# Designing a minibinder against an AsnC family transcriptional regulator

Our target was an AsnC family transcriptional regulator, with this sequence: MKYPRNAASTRGARHLDNFDRAILRILQENNQTPQRQIAERVHLSAAAVQRRIAAMEDSGVIAANVAIVSPDVFHPAITIVVEVHLTSDRSTVVEPAKALFRGTKEIQQCYFVTGAGGFIMVIVVPSMTHYEALARRLFADNESVTTYRSLVVLDRVKSGTAIEIPMDE

The minibinder started from this sequence: SRERERAILKALREILDEILRLLSEYRREIKKYPPDSEDYRFYRDSIAFLERIFKIYYAYYQRRKR

Co-folded model of the target and the binder:
Amino acid sequence: MKYPRNAASTRGARHLDNFDRAILRILQENNQTPQRQIAERVHLSAAAVQRRIAAMEDSGVIAANVAIVSPDVFHPAITIVVEVHLTSDRSTVVEPAKALFRGTKEIQQCYFVTGAGGFIMVIVVPSMTHYEALARRLFADNESVTTYRSLVVLDRVKSGTAIEIPMDE
Amino acid sequence: SRERERAILKALREILDEILRLLSEYRREIKKYPPDSEDYRFYRDSIAFLERIFKIYYAYYQRRKR
């Protein structure tokens, strides 16, 4: 997978070393880990940890600091994986669809994927009634959508945004 | 825990009841549209989907219940 050189290489002023990578592993497990505890685990001063975290936040290496709310708190939450196919993969069709989906609060994740104008998305709604109305608006009544297929999630076996952080070699 | 299990069973029952209400409504609504209309296609596909997920949720509910 390639990133544009300007997006990746110019955001950070410096290379991520193994201290930075160790800090990131800890933060992905628990973002509220006290900096003193991080410092002990990675063998740096607390001040050095603080500076490295700030630099990674400023450069966009740490993309966000947010709470993850359990979908079951406002029970019942229903999760549905949806495969969507557009009429065309031309930008005049795809870009408006991306904008619509990006602006839809019930869509938790949305990926434009290989396969001729396809999206895979994760939708979280409070009820089946809500989902049926949403699916009608986004897909059934959308002239740019050829087909869509809804797969109801029975169990969130594993979900999250964490990535494996490699060693600096 | 017991509290979590009770909440899960309650949620499943509510989902099942809602699916039944939607099925009843959509089976009435589909009759209002010509078979070649987009509205008819929506209700036809939705009914098939709701029937499928009802069976899945019902089996899951029964398994968790005993």

All the structures and binding effects described here were predicted by a model, and none should be taken as an experimental finding.

## Positions along the binder's two helices

We began with Glu18Ile, in the binder's first helix, and it ranked worse than the starting design. The change replaced a carboxylate with a branched hydrocarbon. Neither version could be placed reliably on the target, so there were no contacts to explain the difference.

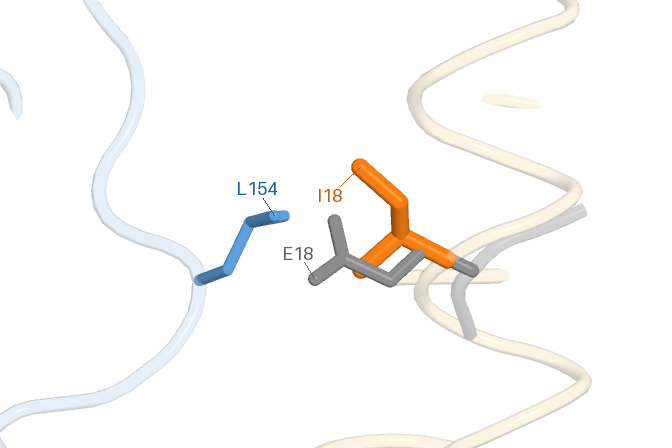
Glu18Ile near target Leu154, with the old binder laid onto the new pose, the old side chain gray, the new one orange and the target blue. Each close-up shows one of several predicted models, with close polar atoms joined by dashes; some don't hold up in repeat predictions, and the text doesn't count them.

The next mutant combined Ala7Ser and Glu14His in the first helix with Glu38Leu and Leu50Arg in the second. Together they were predicted to be harmful. The binder's position remained uncertain, and no single change could be blamed.

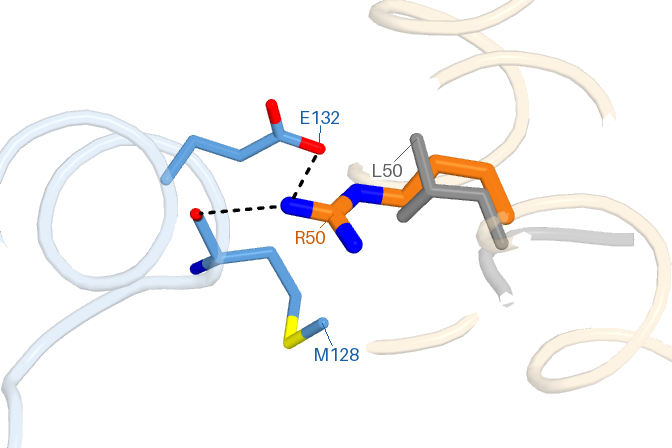
Leu50Arg with target Met128 and Glu132.

Phe49Tyr, in the second helix, also ranked worse. It added just a hydroxyl to the ring, but without a dependable model of the complex we could not say what that group met. The starting design remained the parent sequence, meaning the best design so far, on which each new mutant was built.

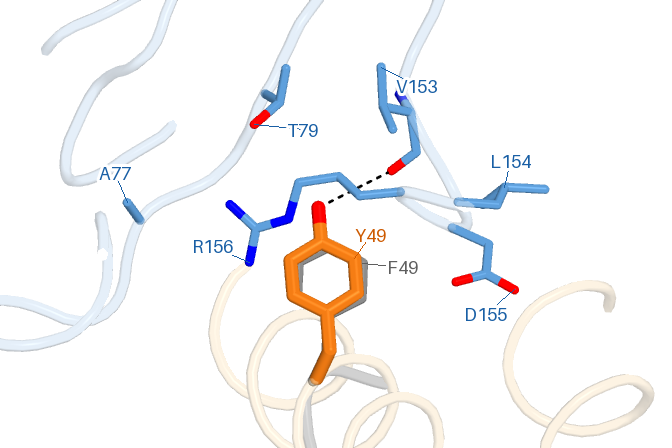
Phe49Tyr near target Ala77, Thr79 and Val153 to Arg156, with the old binder laid onto the new pose.

Then came Glu14Val, in the first helix, which was predicted to be helpful. The binder now took up a defined position, with its Val14 resting against Pro76 in a target loop. A proline ring offers a small nonpolar surface, which probably suited valine better than a charged glutamate that prefers water. This mutant became the parent sequence.

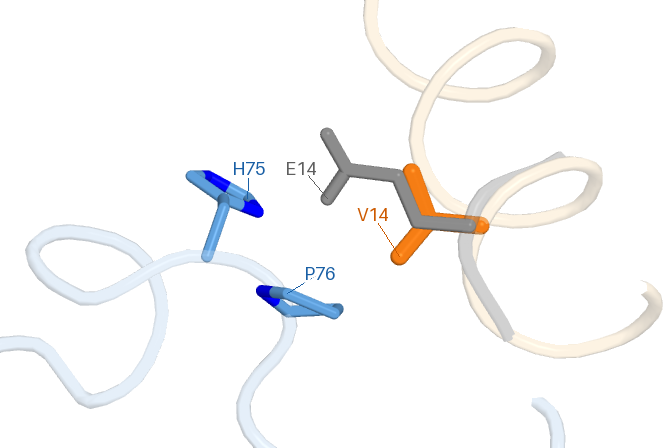
Glu14Val beside target His75 and Pro76.

## The surface around target Met128 and Arg136

A mutant carrying Glu18Asp, Phe49Lys, Ile56Lys and Tyr57Leu ranked far worse, and could no longer be placed with confidence. Consider what the old residues had been doing. Binder Glu18 hydrogen-bonded to target Ser127 and Thr129, and to the backbone of Met128 and Thr129. Binder Phe49 lay against target Met128, Tyr131, Ser150 and Val152. Farther along, binder Ile56 and Tyr57 met target Leu154, with the tyrosine also reaching Val152. Aspartate may have been too short for those hydrogen bonds, and lysine too polar for the phenylalanine's site, but the effects could not be separated.

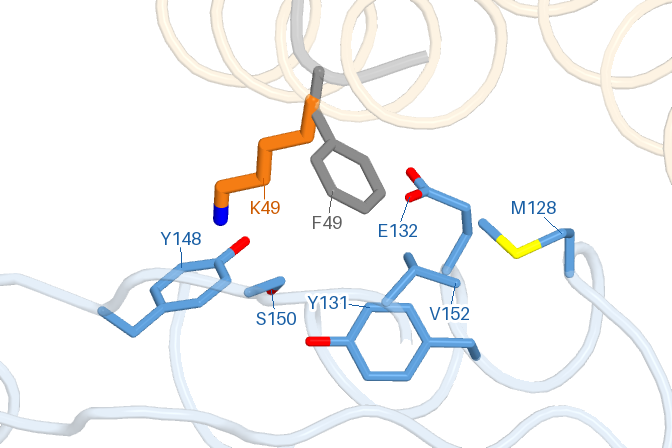
Phe49Lys, overlaid on the earlier pose, among target Met128, Tyr131, Ser150 and Val152.

Phe42Asn, alone in the second helix, was predicted to be very harmful. The ring had leaned on Arg136 in a target helix, and the mutant had no clear binding position. Arginine offers a ring both a hydrocarbon stem and a flat, charged tip, and a small amide probably could not cover that surface.

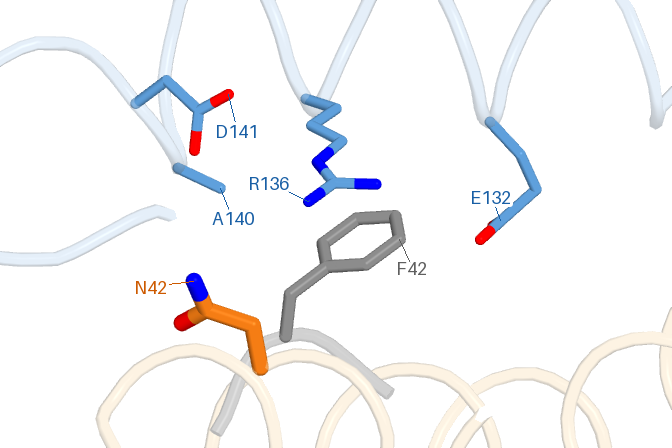
Phe42Asn, overlaid on the earlier pose, near target Glu132, Arg136, Ala140 and Asp141.

With Phe49Thr, the design again ranked far worse. The phenylalanine had bridged the target's helix, at Met128 and Tyr131, and its strand, at Ser150 and Val152. With threonine the whole arrangement became uncertain, which suggested that a short side chain could not span this largely nonpolar site.

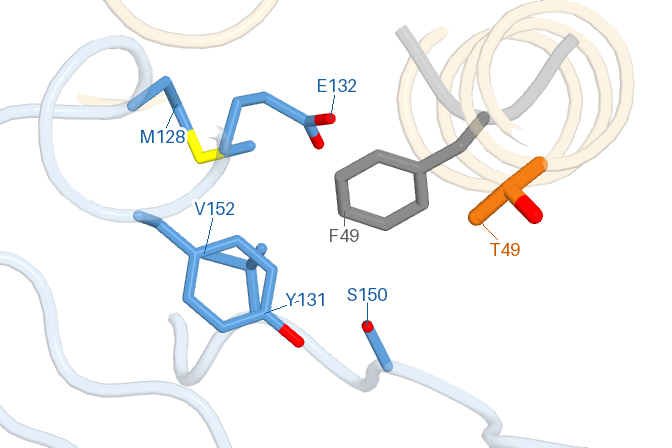
Phe49Thr with target Met128, Tyr131, Glu132, Ser150 and Val152.

Next, Glu18Arg, Phe42Arg, Phe49Trp and Leu50Ala came together, and the combination was predicted to be very harmful. No reliable complex remained. The changes altered the hydrogen-bonding glutamate and both rings, and shortened a leucine that had touched target Glu132. Repulsion between binder Arg42 and target Arg136 was one possible cause, and crowding by tryptophan another.

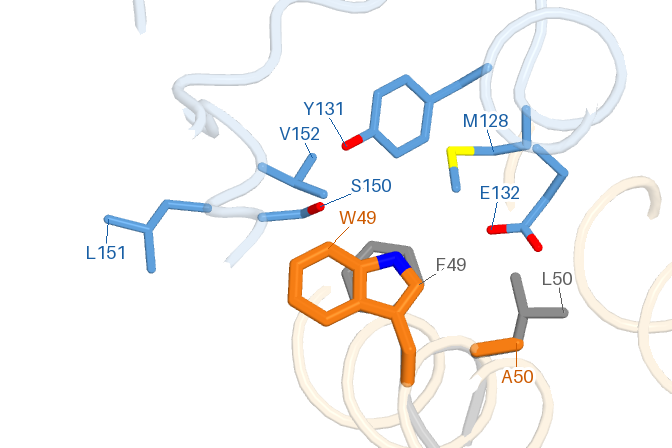
Phe49Trp and Leu50Ala, overlaid on the earlier pose, near target Met128, Tyr131, Glu132 and Val152.

The set of Glu18Leu, Tyr26His, Phe42Tyr and Tyr43Ala likewise ranked far worse, leaving the binder's placement unresolved. In the parent sequence, Tyr26 had rested on target Glu132, while Tyr43 only grazed target Arg136. Leucine could not have made the glutamate's side-chain hydrogen bonds, although any of the four changes might have contributed. Glu14Val was still the only change carried forward.

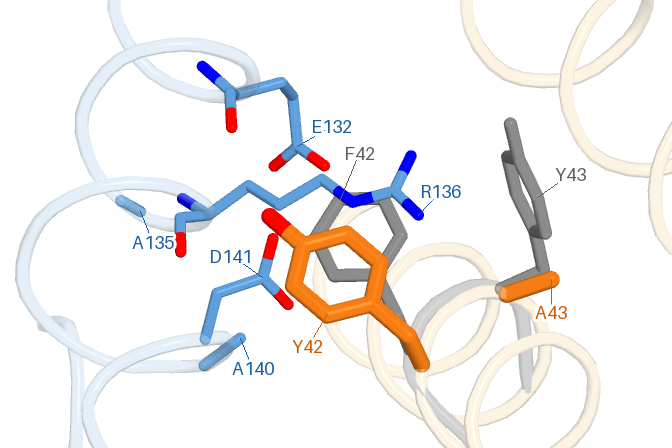
Phe42Tyr and Tyr43Ala, overlaid on the earlier pose, near target Glu132, Arg136 and Ala140.

## Around target Asp141, Leu154 and Pro76

Glu38Arg, early in the second helix, ranked far better. The glutamate had made no lasting contact, whereas the arginine lay against target Asp141. No salt bridge appeared, but with target Glu143 also nearby, a positive charge plausibly suited this acidic neighborhood better than a negative one. The parent sequence now held both Glu14Val and Glu38Arg.

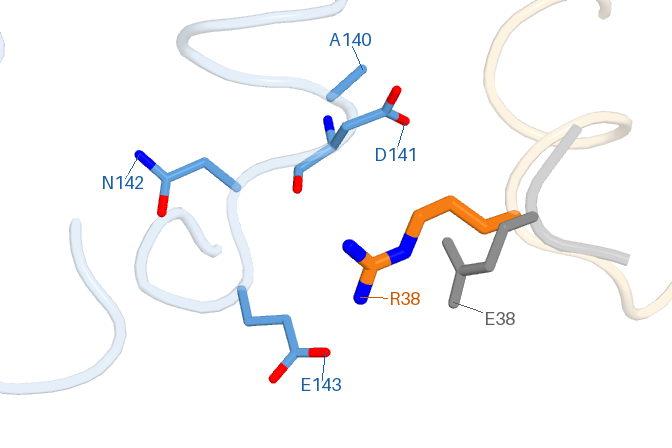
Glu38Arg beside target Ala140, Asp141, Asn142 and Glu143.

Farther along that helix, Tyr57Ile was predicted to be harmless, ranking about level with the parent sequence. Isoleucine kept the contact with target Leu154 and gave up Val152. Elsewhere, binder Arg4 and Arg64 gained salt bridges to target Asp155, while hydrogen bonds to target Ser127 and Arg136 were among the losses. These shifts may have offset one another, and the change was not kept.

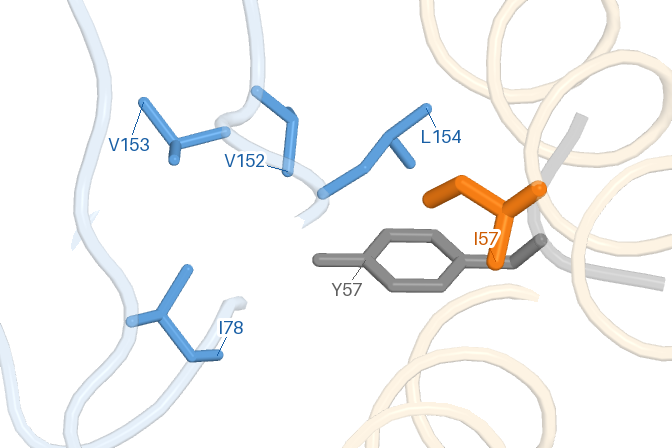
Tyr57Ile with target Ile78, Val152, Val153 and Leu154.

When Ala11Val, Glu18Arg, Tyr26Gln and Ile56Lys were combined, the mutant ranked far worse and had no trustworthy fit to the target. The old alanine, tyrosine and isoleucine had touched target Pro76, Glu132 and Leu154, respectively. Binder Glu18 had bonded to the backbone at the start of a target helix, where exposed amides favor an acceptor. Arginine is a donor, which made it a reasonable suspect, though an unproven one.

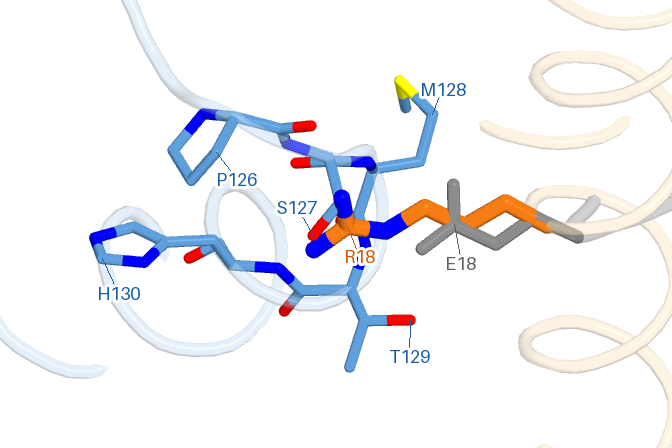
Glu18Arg, overlaid on the earlier pose, beside target Pro126 to His130.

On its own, Ala11Leu in the first helix was predicted to be harmful. Both side chains sat against target Pro76, so the contacts did not explain the result. Perhaps the helix approached too closely there to accommodate the extra bulk comfortably.

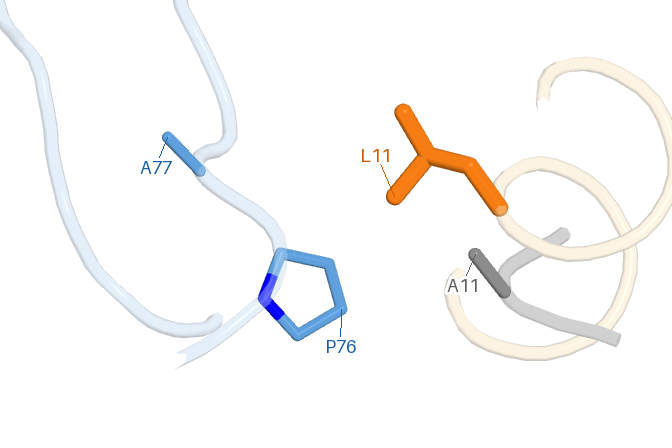
Ala11Leu beside target Pro76 and Ala77.

## The target strand around Val152

Ile53Val, in the second helix, left the ranking about the same. Valine, one carbon smaller, still reached target Val152, and binder Leu50 picked up a contact with target Glu132. Either branched side chain seemed adequate, and the parent sequence stayed as it was.

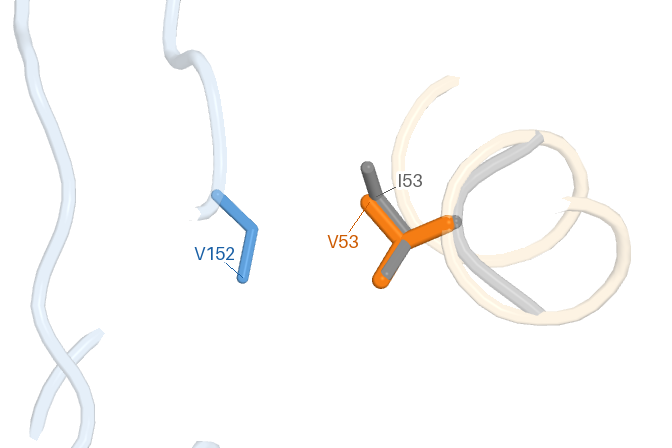
Ile53Val next to target Val152.

Phe49Tyr was then tried on the current parent sequence, where it ranked far worse. The phenylalanine's fit against target Met128, Tyr131, Ser150 and Val152 gave way to an ill-defined complex. Tyrosine kept the ring, so aromatic character was evidently not enough. The site may have lacked room, or a hydrogen-bond partner, for the hydroxyl.

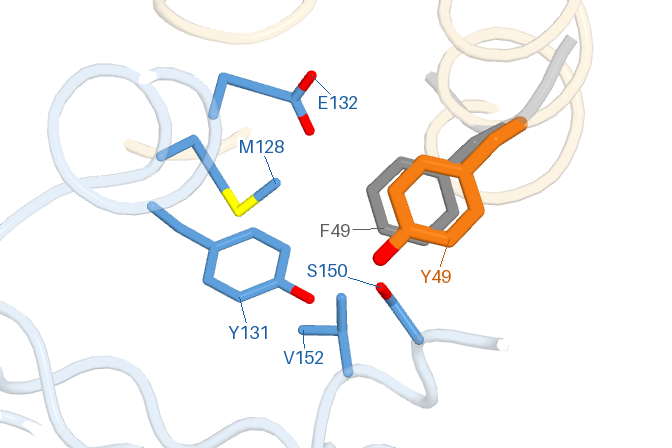
Phe49Tyr with target Met128, Tyr131, Glu132, Ser150 and Val152.

Tyr57Glu was predicted to be very harmful. Where tyrosine had lain against target Val152 and Leu154, glutamate hardly reached them, and binder Ile56 also lost its contact with Leu154. Since isoleucine had been tolerated here, the likelier problem was a charge facing nonpolar side chains, more than the missing ring.

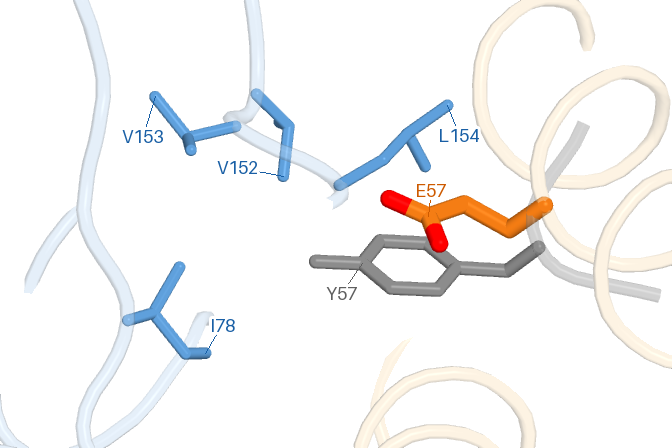
Tyr57Glu with target Ile78, Val152, Val153 and Leu154.

Another mutant brought together Ile8Lys, Ile53Val, Ile56Asp and Tyr57Ile. It ranked better, and all four changes entered the parent sequence. Here the contacts offered little explanation. Binder position 8 had no stable partner before or after, Val53 still met target Val152, and the contacts at binder positions 56 and 57 became marginal. Ile53Val and Tyr57Ile had each been neutral alone. Replacing two possibly exposed isoleucines with charged residues may have helped, but no one change could take the credit.

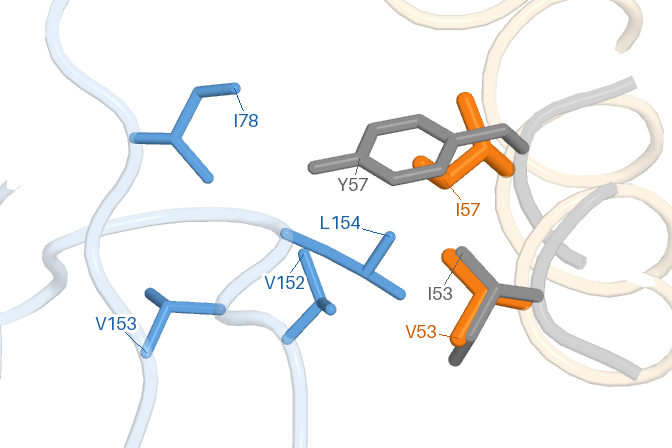
Tyr57Ile and Ile53Val with target Ile78, Val152, Val153 and Leu154.

## The target helix at Arg136

Asp39Leu, in the second helix, ranked worse than this new parent sequence. Aspartate had formed a salt bridge with target Arg136. Leucine still touched the arginine but could not pair with its charge, which probably accounted for the drop.

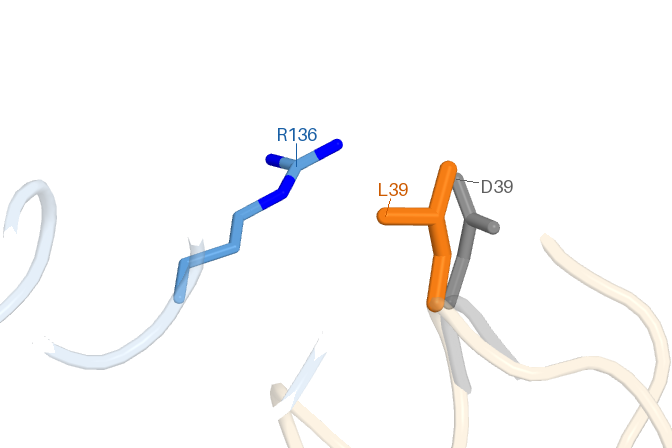
Asp39Leu beside target Arg136.

Taken together, Lys8Asn, Leu22Phe, Phe42Trp and Tyr43Glu were predicted to be very harmful. Binder Asn8 gained a hydrogen bond to the backbone of target Leu154, Trp42 kept the contacts with target Arg136 and Ala140, and Glu43 lost the tyrosine's faint touch on that arginine. Binder Leu22 had met target Met128 and Thr129, but phenylalanine met only the threonine. Meanwhile, binder Glu18 lost its hydrogen bonds to target Thr129, and binder Phe49 slipped off target Val152. The larger side chains may have nudged the central contacts apart.

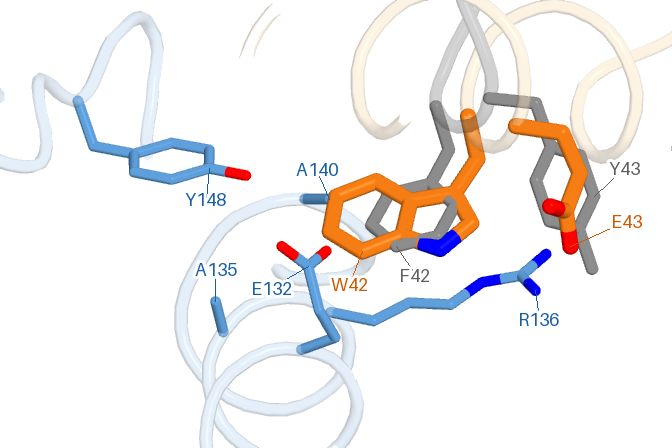
Phe42Trp and Tyr43Glu near target Glu132, Arg136, Ala140 and Tyr148.

## The interface as a whole

The best design carried Ile8Lys, Glu14Val, Glu38Arg, Ile53Val, Ile56Asp and Tyr57Ile. It ranked far better than the start, and its interface was predicted with confidence.

Its sequence was: SRERERAKLKALRVILDEILRLLSEYRREIKKYPPDSRDYRFYRDSIAFLERVFKDIYAYYQRRKR

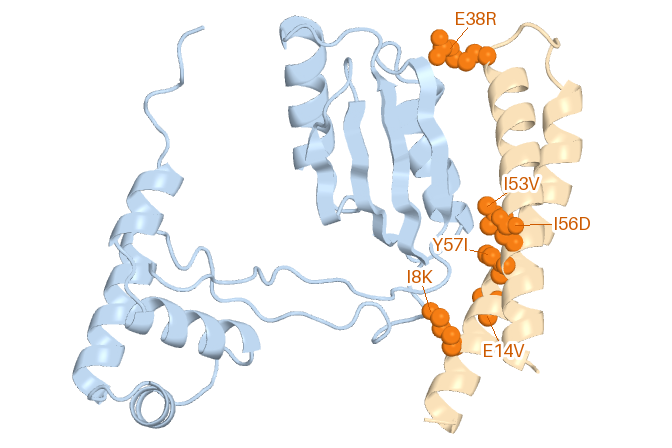
The whole complex, with the target pale blue, the binder pale orange and the side chains that differ from the start as orange spheres.

So what did this target want from a binder? At the center, the predictions favored phenylalanine at binder position 49, against target Met128, Tyr131, Ser150 and Val152, and glutamate at position 18, hydrogen-bonded to target Ser127 through Thr129, with binder Leu22 alongside. At target Arg136, they favored a ring at binder position 42 and an acid at 39. Binder Tyr26 and Ser46 hydrogen-bonded to target Glu132, while binder Ile15 and Tyr60 met target Ile78 and Leu154, though none of these four was tested alone.

Toward the edges, the predictions favored small nonpolar residues at binder positions 11 and 14, near target Pro76, and arginine at 38, near target Asp141, although neither Val14 nor Arg38 held a steady contact in the best design. Binder position 53 accepted isoleucine or valine, and position 57 tyrosine or isoleucine. The changes to avoid, by these predictions, were replacing Glu18, shrinking Phe42 or Phe49, adding a hydroxyl at 49, removing the charge at 39, adding bulk at 11 and placing an acid at 57.